# Side-chain requirements of a minibinder against the molybdopterin synthase catalytic subunit

A phenylalanine on one helix of the bacterial molybdopterin synthase catalytic subunit marked the point where a strand and a helix of a 63-residue minibinder converged on this target. All structures and binding effects described here are computed estimates, and none has been tested experimentally.

Target sequence: MVIVSKDPIDPATMFEKIEKSRGGSVLLHYAVVKQKVGSSVSEGIHFERVGDMEGELSAISSDMKRQWDIEDVLLVRRTGTLELGDIISLVAVSSPSSKDAFEACRHGLERLKGMKTITKAERFL

Starting binder: MEFELERLAAPIKGYKSRSVPVEKDGEYSVFVLVQPFSPEEARELLREFLEENGYEILEEFWN

Here is the predicted structure of the unmutated complex.
């Protein structure tokens, strides 16, 4: 399943959506907006859709399911203006193999960073 | 300003889990491992993965 969300992402809600009936491991990763002390960010971070994000996410999900022994994959990408502490993206993987869950998650994270259908814009006044 | 990493690493209700806030290349994120393995085994596997992939472990939360 892939989700593009204009609303805040909640990991617990996303975990409930993952198929996990095979009794294997579930690995989640979520990226968080956090600024180091002394950062000059004044308005937060903005992510804008510039293409078919669902298509790109679906391709990533299919690749993850094909390459490893995966029960389910959930990819979530937040759009719009994000504040400190907001979740940028979420990857969730269920698998009977903890090793496969880690490797698939790593692949998914690399692909999310390289997405071409969304762009980052720093908002500053 | 320190925002509440503990709140973002809150446990998945009704499951045993390990939540690990991390940093890599200035990006902050949380890994959560929910599995049937022992807490020690889960910690070892996740720590090895994070170190191999260049993540800095900030905290570890157990549930």
């Amino acid at each position: 399943m892939v989700i593009v969300s204009k609303d805040p992402i909640d990991p617990a809600t996303m975990f409930e959506k993952i198929e996990k009936s095979r009794g294997g491991s579930v690995l989640l990763h979520y990226a968080v907006v956090k600024q180091k002390v002394g950062s000059s960010v004044s308005e937060g971070i903005h992510f804008e859709r510039v293409g078919d994000m669902e298509g790109e996410l679906s391709a990533i999900s299919s690749d993850m399911k094909r390459q490893w022994d995966i029960e389910d994959v959930l990819l979530v990408r937040r759009t719009g203006t994000l504040e400190l502490g907001d979740i940028i993206s979420l990857v969730a993987v269920s698998s009977p193999s903890s090793k496969d869950a880690f490797e698939a998650c790593r692949h998914g994270l690399e692909r999310l960073k390289g997405m071409k259908t969304i762009t980052k814009a720093e908002r500053f006044l | 300003m320190e925002f509440e990493l503990e709140r973002l690493a809150a446990p998945i209700k009704g499951y045993k889990s390990r939540s690990v806030p991390v940093e890599k290349d200035g990006e902050y994120s949380v890994f959560v491992l929910v599995q049937p393995f022992s807490p020690e085994e889960a910690r070892e596997l996740l720590r090895e993965f994070l170190e191999e992939n260049g993540y800095e472990i900030l905290e570890e939360f157990w549930n």

That phenylalanine, target F102, lay against binder L33, L45, L46 and F49. The binder's second strand paired with the target strand running from V26 to V32, while binder I12 and Y15 met target F15. Each trial applied its mutations to the best design so far, termed the incumbent.

## 1. Y15F/F37N

With Y15F/F37N, the binder was predicted to hold the target about as firmly as before. Binder loop residue 15 still packed on target F15 without its hydroxyl. Binder residue 37, which had grazed target S25 and S98, now grazed G23. Neither substitution appeared to remove anything essential, and the starting design remained the incumbent.

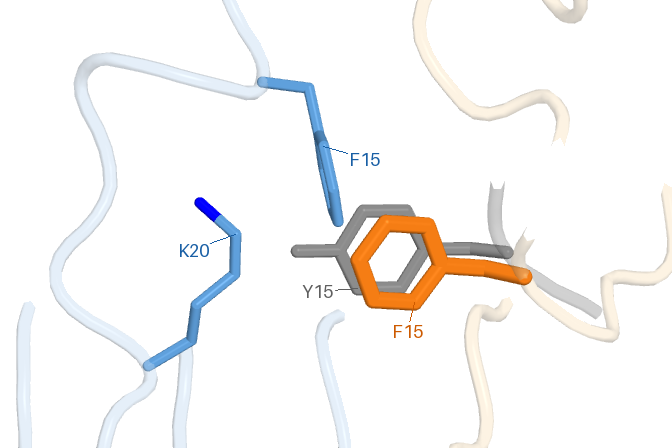
Binder mutation Y15F beside target F15 and K20, with the old side chain in gray, the new one in orange and target residues in blue. Each close-up shows one of several predicted models, with close polar atoms joined by dashes; the discussion ignores those that don't recur across predictions.

## 2. Y15N/P36A

Computationally, the binder carrying Y15N/P36A bound comparably to the incumbent. Even asparagine at binder position 15 kept contact with target F15, suggesting that a ring was dispensable there. Binder A36, which has the amide hydrogen that proline lacks, formed a backbone hydrogen bond with target G24, but binder Q35 lost its hold on target S25. These changes may have offset each other, and neither mutation was kept.

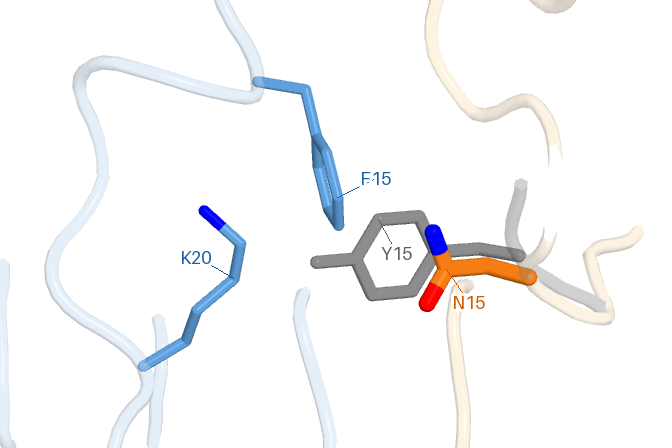
Binder mutation Y15N beside target F15 and K20.

## 3. Y28F/F31A

The Y28F/F31A variant's predicted affinity was lower than the incumbent's, and it was discarded. Both positions lay on the pairing strand. Binder F28 preserved the backbone bond to target V32 and the packing on K34. Binder A31, however, lost the packing of F31 on target H29 and L109. That vacated surface was the likelier cause, despite a new hydrogen bond from binder Y55 to target H29.

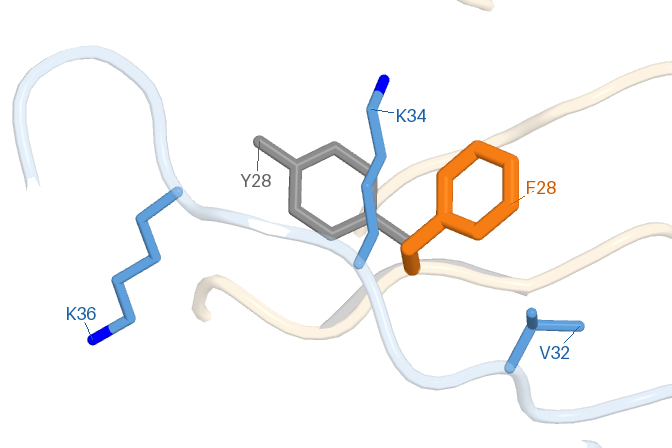
Binder mutation Y28F with target V32, K34 and K36.

## 4. E27D/V30D

Introduced into this binder, E27D/V30D was a predicted setback. The shorter binder D27 lost the salt bridge to target K113. Binder D30 kept its backbone bond to target Y30 but no longer packed on that residue. Aspartate is also a poor strand former, so either substitution could have contributed, and both were dropped.

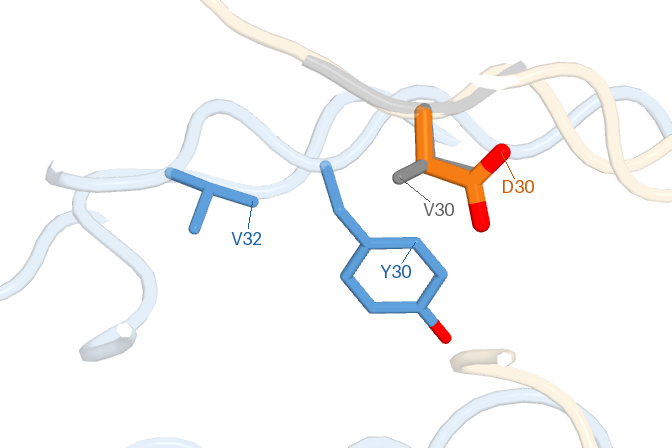
Binder mutation V30D with target Y30 and V32.

## 5. L8E/F31I

With L8E/F31I, the modelled binder held the target less firmly, and the incumbent stood. Binder L8, in the first helix, had packed on target V32 and hydrogen-bonded through its backbone to Y30, whereas glutamate made no steady contact. Binder I31 still met target H29 but not L109. Both positions thus surrendered nonpolar packing, and their effects could not be separated.

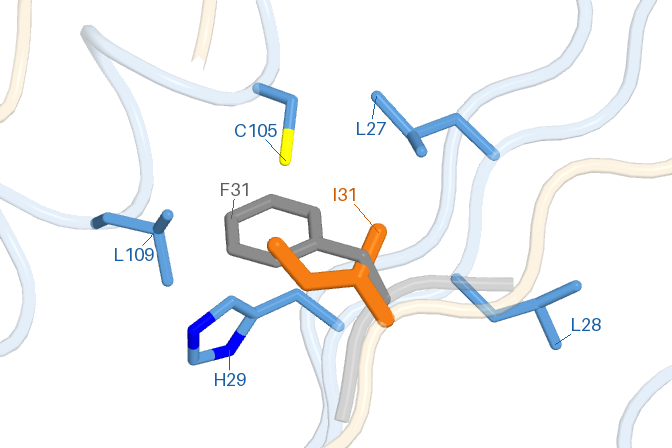
Binder mutation F31I among target L27, L28, H29, C105 and L109.

## 6. L33F/E44R

In the calculations, the binder carrying L33F/E44R bound far more favorably and became the incumbent. Binder strand residue F33 kept the leucine's contacts with target L27 and F102 and also reached S25, plausibly filling the space between the target's strand and helix more completely. Residue 44, on the binder's second helix, made no steady contact in either form. Elsewhere, binder R7 gained a salt bridge to target D10, and binder Q35 lost its hydrogen bond to S25. The ring offered the more direct explanation, although the mutations were not tested apart.

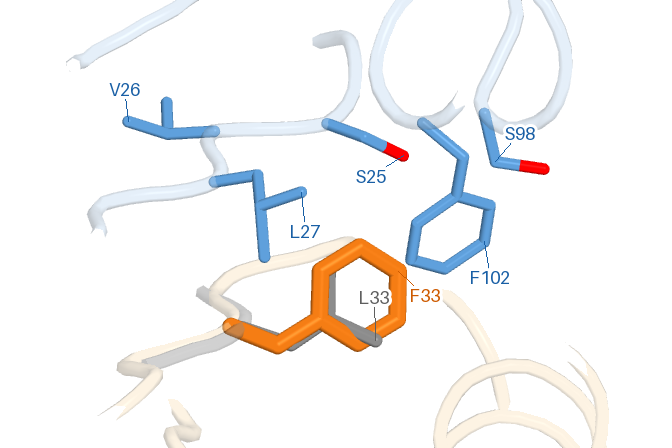
Binder mutation L33F with target S25, V26, L27, S98 and F102.

## 7. V30P/L45I

The V30P/L45I variant's expected affinity fell far below the incumbent's, and it was rejected. No reliable bound arrangement emerged, so its contacts could not be compared. Binder V30 had shared backbone hydrogen bonding with target Y30, and binder L45 had packed on F102. Proline cannot donate a backbone hydrogen bond and distorts strands, which made disrupted pairing the likeliest explanation.

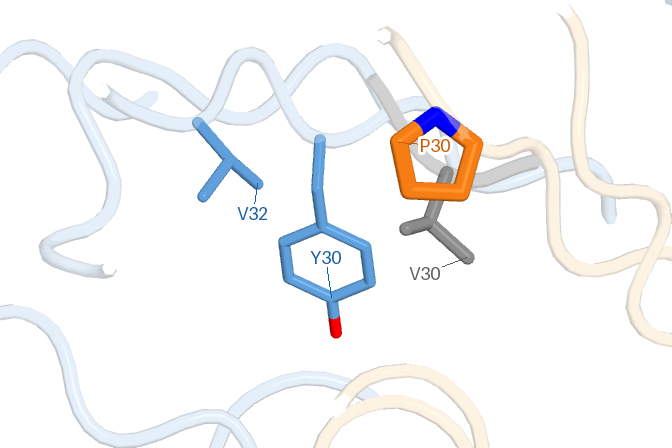
Binder mutation V30P with target Y30 and V32.

## 8. F31V/V32F

Once introduced, F31V/V32F was a large setback for predicted binding and was not retained. Binder V31 touched target H29 but lost L27 and L109. Binder F32 kept the valine's backbone bond to target L28 and its packing on L28 and Y30, gaining no new partner for its bulk. The contacts of binder R7 with target D10 and binder F49 with target R106 also disappeared. The shrinkage at position 31 probably contributed, and the added ring may have disturbed the fit.

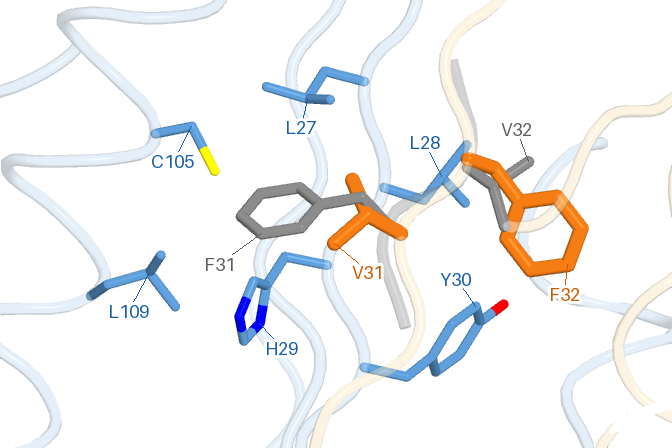
Binder mutations F31V and V32F with target L27, L28, H29, Y30, C105 and L109.

## 9. I12Q/F37N

With I12Q/F37N, the binder was computed to hold the target less firmly, so the incumbent was unchanged. Binder loop residue Q12 still lay on target F15, but a polar amide presumably suited that ring less well than isoleucine did. Binder N37 made no steady contact, and binder Q35 stopped packing on target S25. F37N had been tolerated in trial 1, which pointed tentatively to position 12.

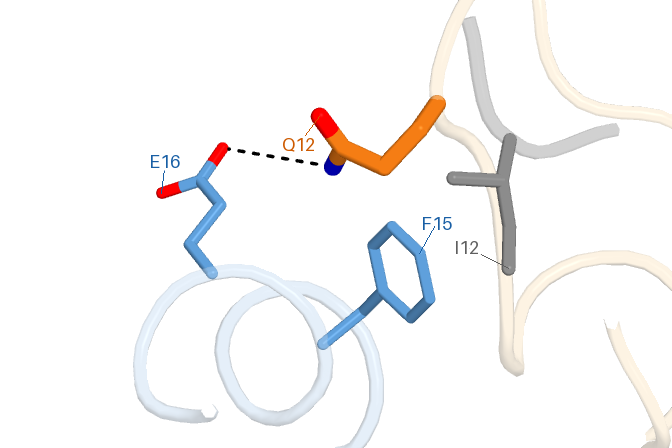
Binder mutation I12Q beside target F15 and E16.

## 10. V30G/F33V

Computationally, the binder carrying V30G/F33V bound far less favorably than the incumbent and was set aside. Binder V33 retained only target F102, losing S25 and L27. Binder G30 kept the backbone bond to target Y30, although glycine's flexibility tends to destabilize strands. The binder's first helix also lost contact with target D10 and P11. The result fitted a preference for bulk at position 33 without isolating it.

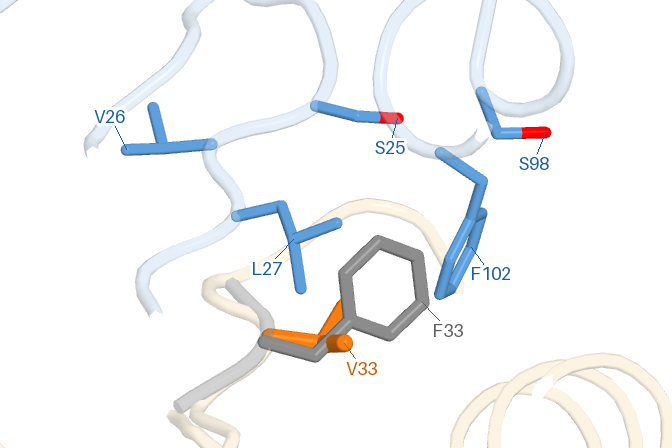
Binder mutation F33V with target S25, V26, L27, S98 and F102.

## 11. L8Y/I12K

The modelled affinity of the L8Y/I12K variant was lower than the incumbent's, and neither mutation was kept. Binder Y8 preserved packing on target P11 and Y30 and added I87, but binder K12 lost contact with target F15. Binder A10 and P11 now packed on that ring, and binder R7 lost its salt bridge to target D10. As in trial 9, replacing I12 with a polar residue was a plausible cause.

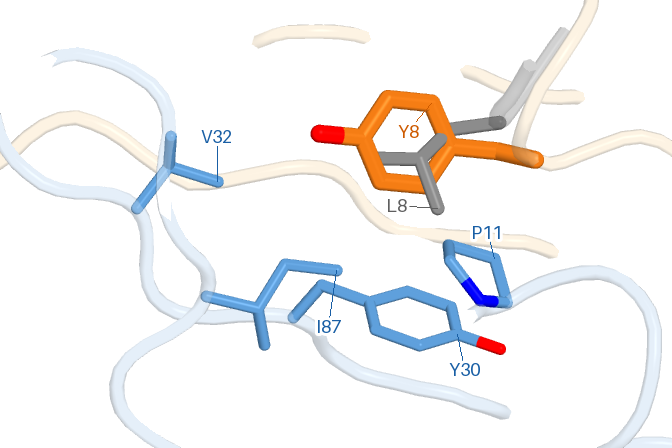
Binder mutation L8Y with target P11, Y30, V32 and I87.

## 12. V32I/Q35T

Introduced into this binder, V32I/Q35T was a predicted improvement, and the variant became the incumbent. Binder I32 kept the backbone bond to target L28 and the packing on L28 and Y30, adding modest bulk while preserving the β-branching that favors strands. Just beyond the strand, binder T35 hydrogen-bonded to target S25, where glutamine had only packed. Binder L8 also reached target I87 and binder D25 formed a salt bridge with K113, while binder Y15 left K20. Either mutation could have supplied the gain.

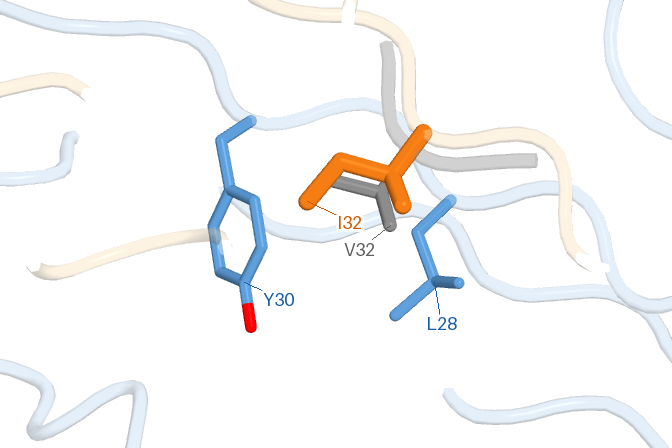
Binder mutation V32I against target L28 and Y30.

## 13. R7K/P11V

With R7K/P11V, the binder was expected to hold the target less firmly, and the incumbent remained. Binder K7 only brushed target P11, on which the arginine had packed. Binder V11 met both target P11 and A12, but binder L8 lost target I87 and binder F33 lost S98. Removing a proline may have loosened the loop, although the contacts did not establish a cause.

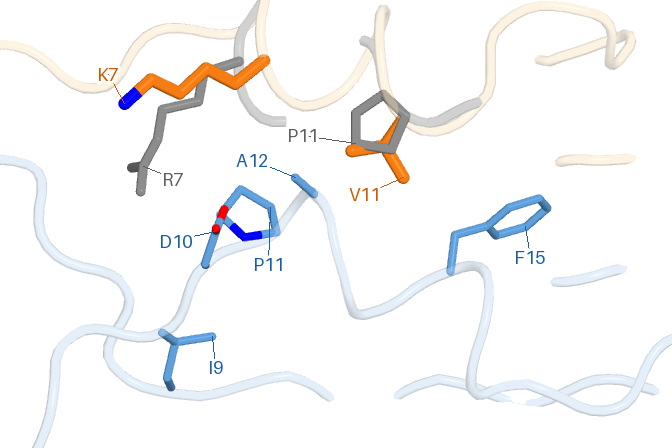
Binder mutations R7K and P11V with target I9, D10, P11, A12 and F15.

## 14. F37L/L45Q

The binder carrying F37L/L45Q was computed to bind comparably to the incumbent and did not replace it. Binder residue 37 stayed peripheral. Binder Q45, on the second helix, still packed on target F102 and added a hydrogen bond to S98. This position apparently accepted a polar tip when the side chain could both lie against the ring and find a partner.

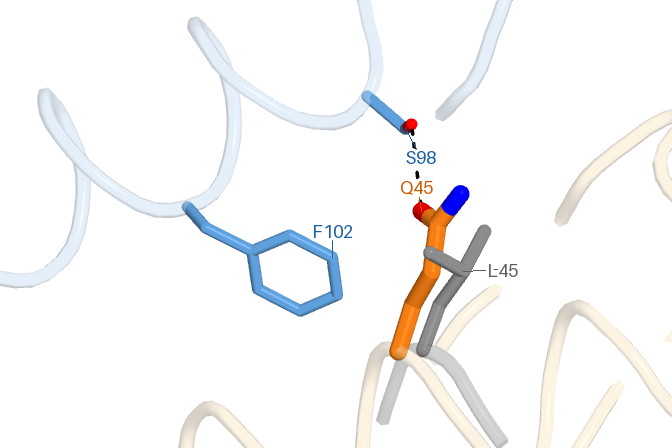
Binder mutation L45Q with target S98 and F102.

## 15. G26A/L45I

The G26A/L45I variant's predicted affinity was lower than the incumbent's, so it was discarded. Binder G26, in the loop before the pairing strand, had grazed target K36, whereas A26 formed a backbone bond with K34. Binder I45 still packed on target F102. These contacts did not explain the decline, though alanine may have strained the loop, and isoleucine suits helices less well than leucine.

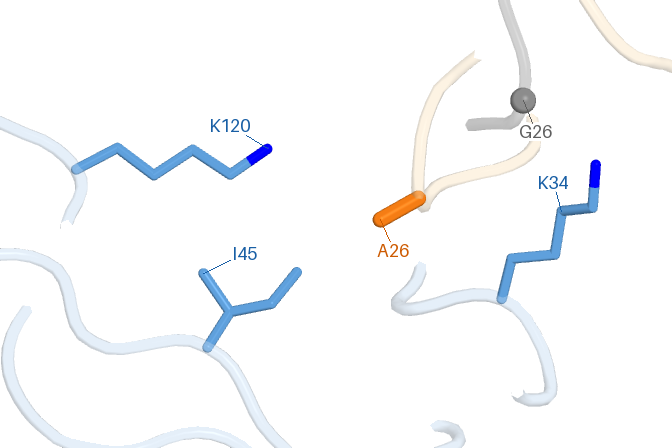
Binder mutation G26A with target K34, I45 and K120, the old binder laid onto the new pose.

## 16. L8D/L45F

Introduced into this binder, L8D/L45F was a setback for computed binding and was not adopted. Binder D8 lost the leucine's packing on target P11, Y30 and I87. Binder R7, P11 and Y15 also lost their contacts, while binder F45 remained on target F102. As with L8E, a carboxylate seemed ill suited to this largely nonpolar patch, although a cost from F45 could not be excluded.

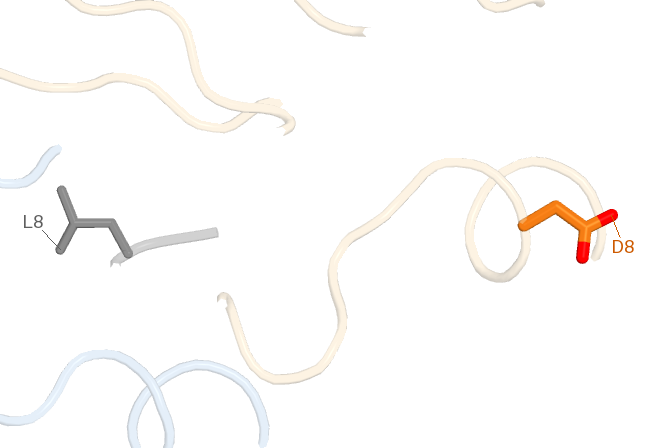
Binder mutation L8D, with the old binder laid onto the new pose and no target residue close enough to be drawn.

## The final design and the requirements of the site

The best design came from trial 12 and carried V32I/L33F/Q35T/E44R. It was predicted to bind far better than the starting binder, with a confidently modelled interface.

Final binder: MEFELERLAAPIKGYKSRSVPVEKDGEYSVFIFVTPFSPEEARRLLREFLEENGYEILEEFWN

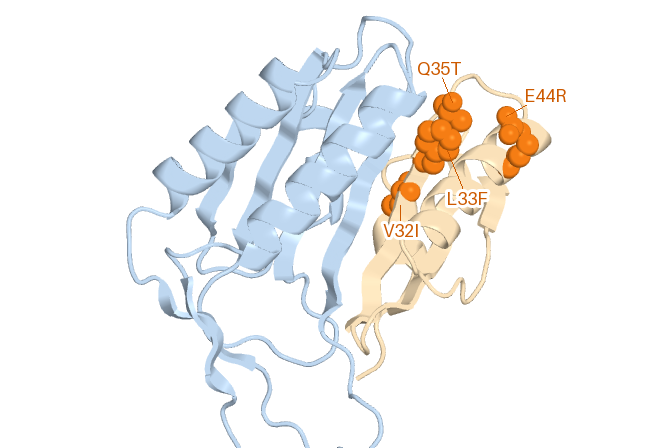
The final complex, with the target in pale blue, the binder in pale orange and side chains that differ from the start as orange spheres.

Because mutations came in pairs, the preferences at single positions remained inferences. The predictions favored an intact binder strand, with residues 28, 30, 32 and 34 bonded to the backbone of target V32, Y30, L28 and V26. Along it, they favored β-branched side chains at 30 and 32, phenylalanine at 31 against target L27, H29 and L109, and phenylalanine at 33 against S25, L27 and F102. Binder T35 supplied a hydrogen bond to target S25, and an acidic residue nearby in the fold, D25 in the final binder, paired with target K113.

On the flanks, the predictions favored leucine at binder position 8 against target P11, Y30 and I87, and isoleucine at 12 against target F15. Binder L45, L46 and F49 covered target F102, with glutamine also tolerated at 45, and positions 15 and 37 appeared permissive. They disfavored variants with proline, glycine or aspartate at binder position 30, smaller side chains at 31 or 33, phenylalanine at 32, acids at 8, or polar residues at 12.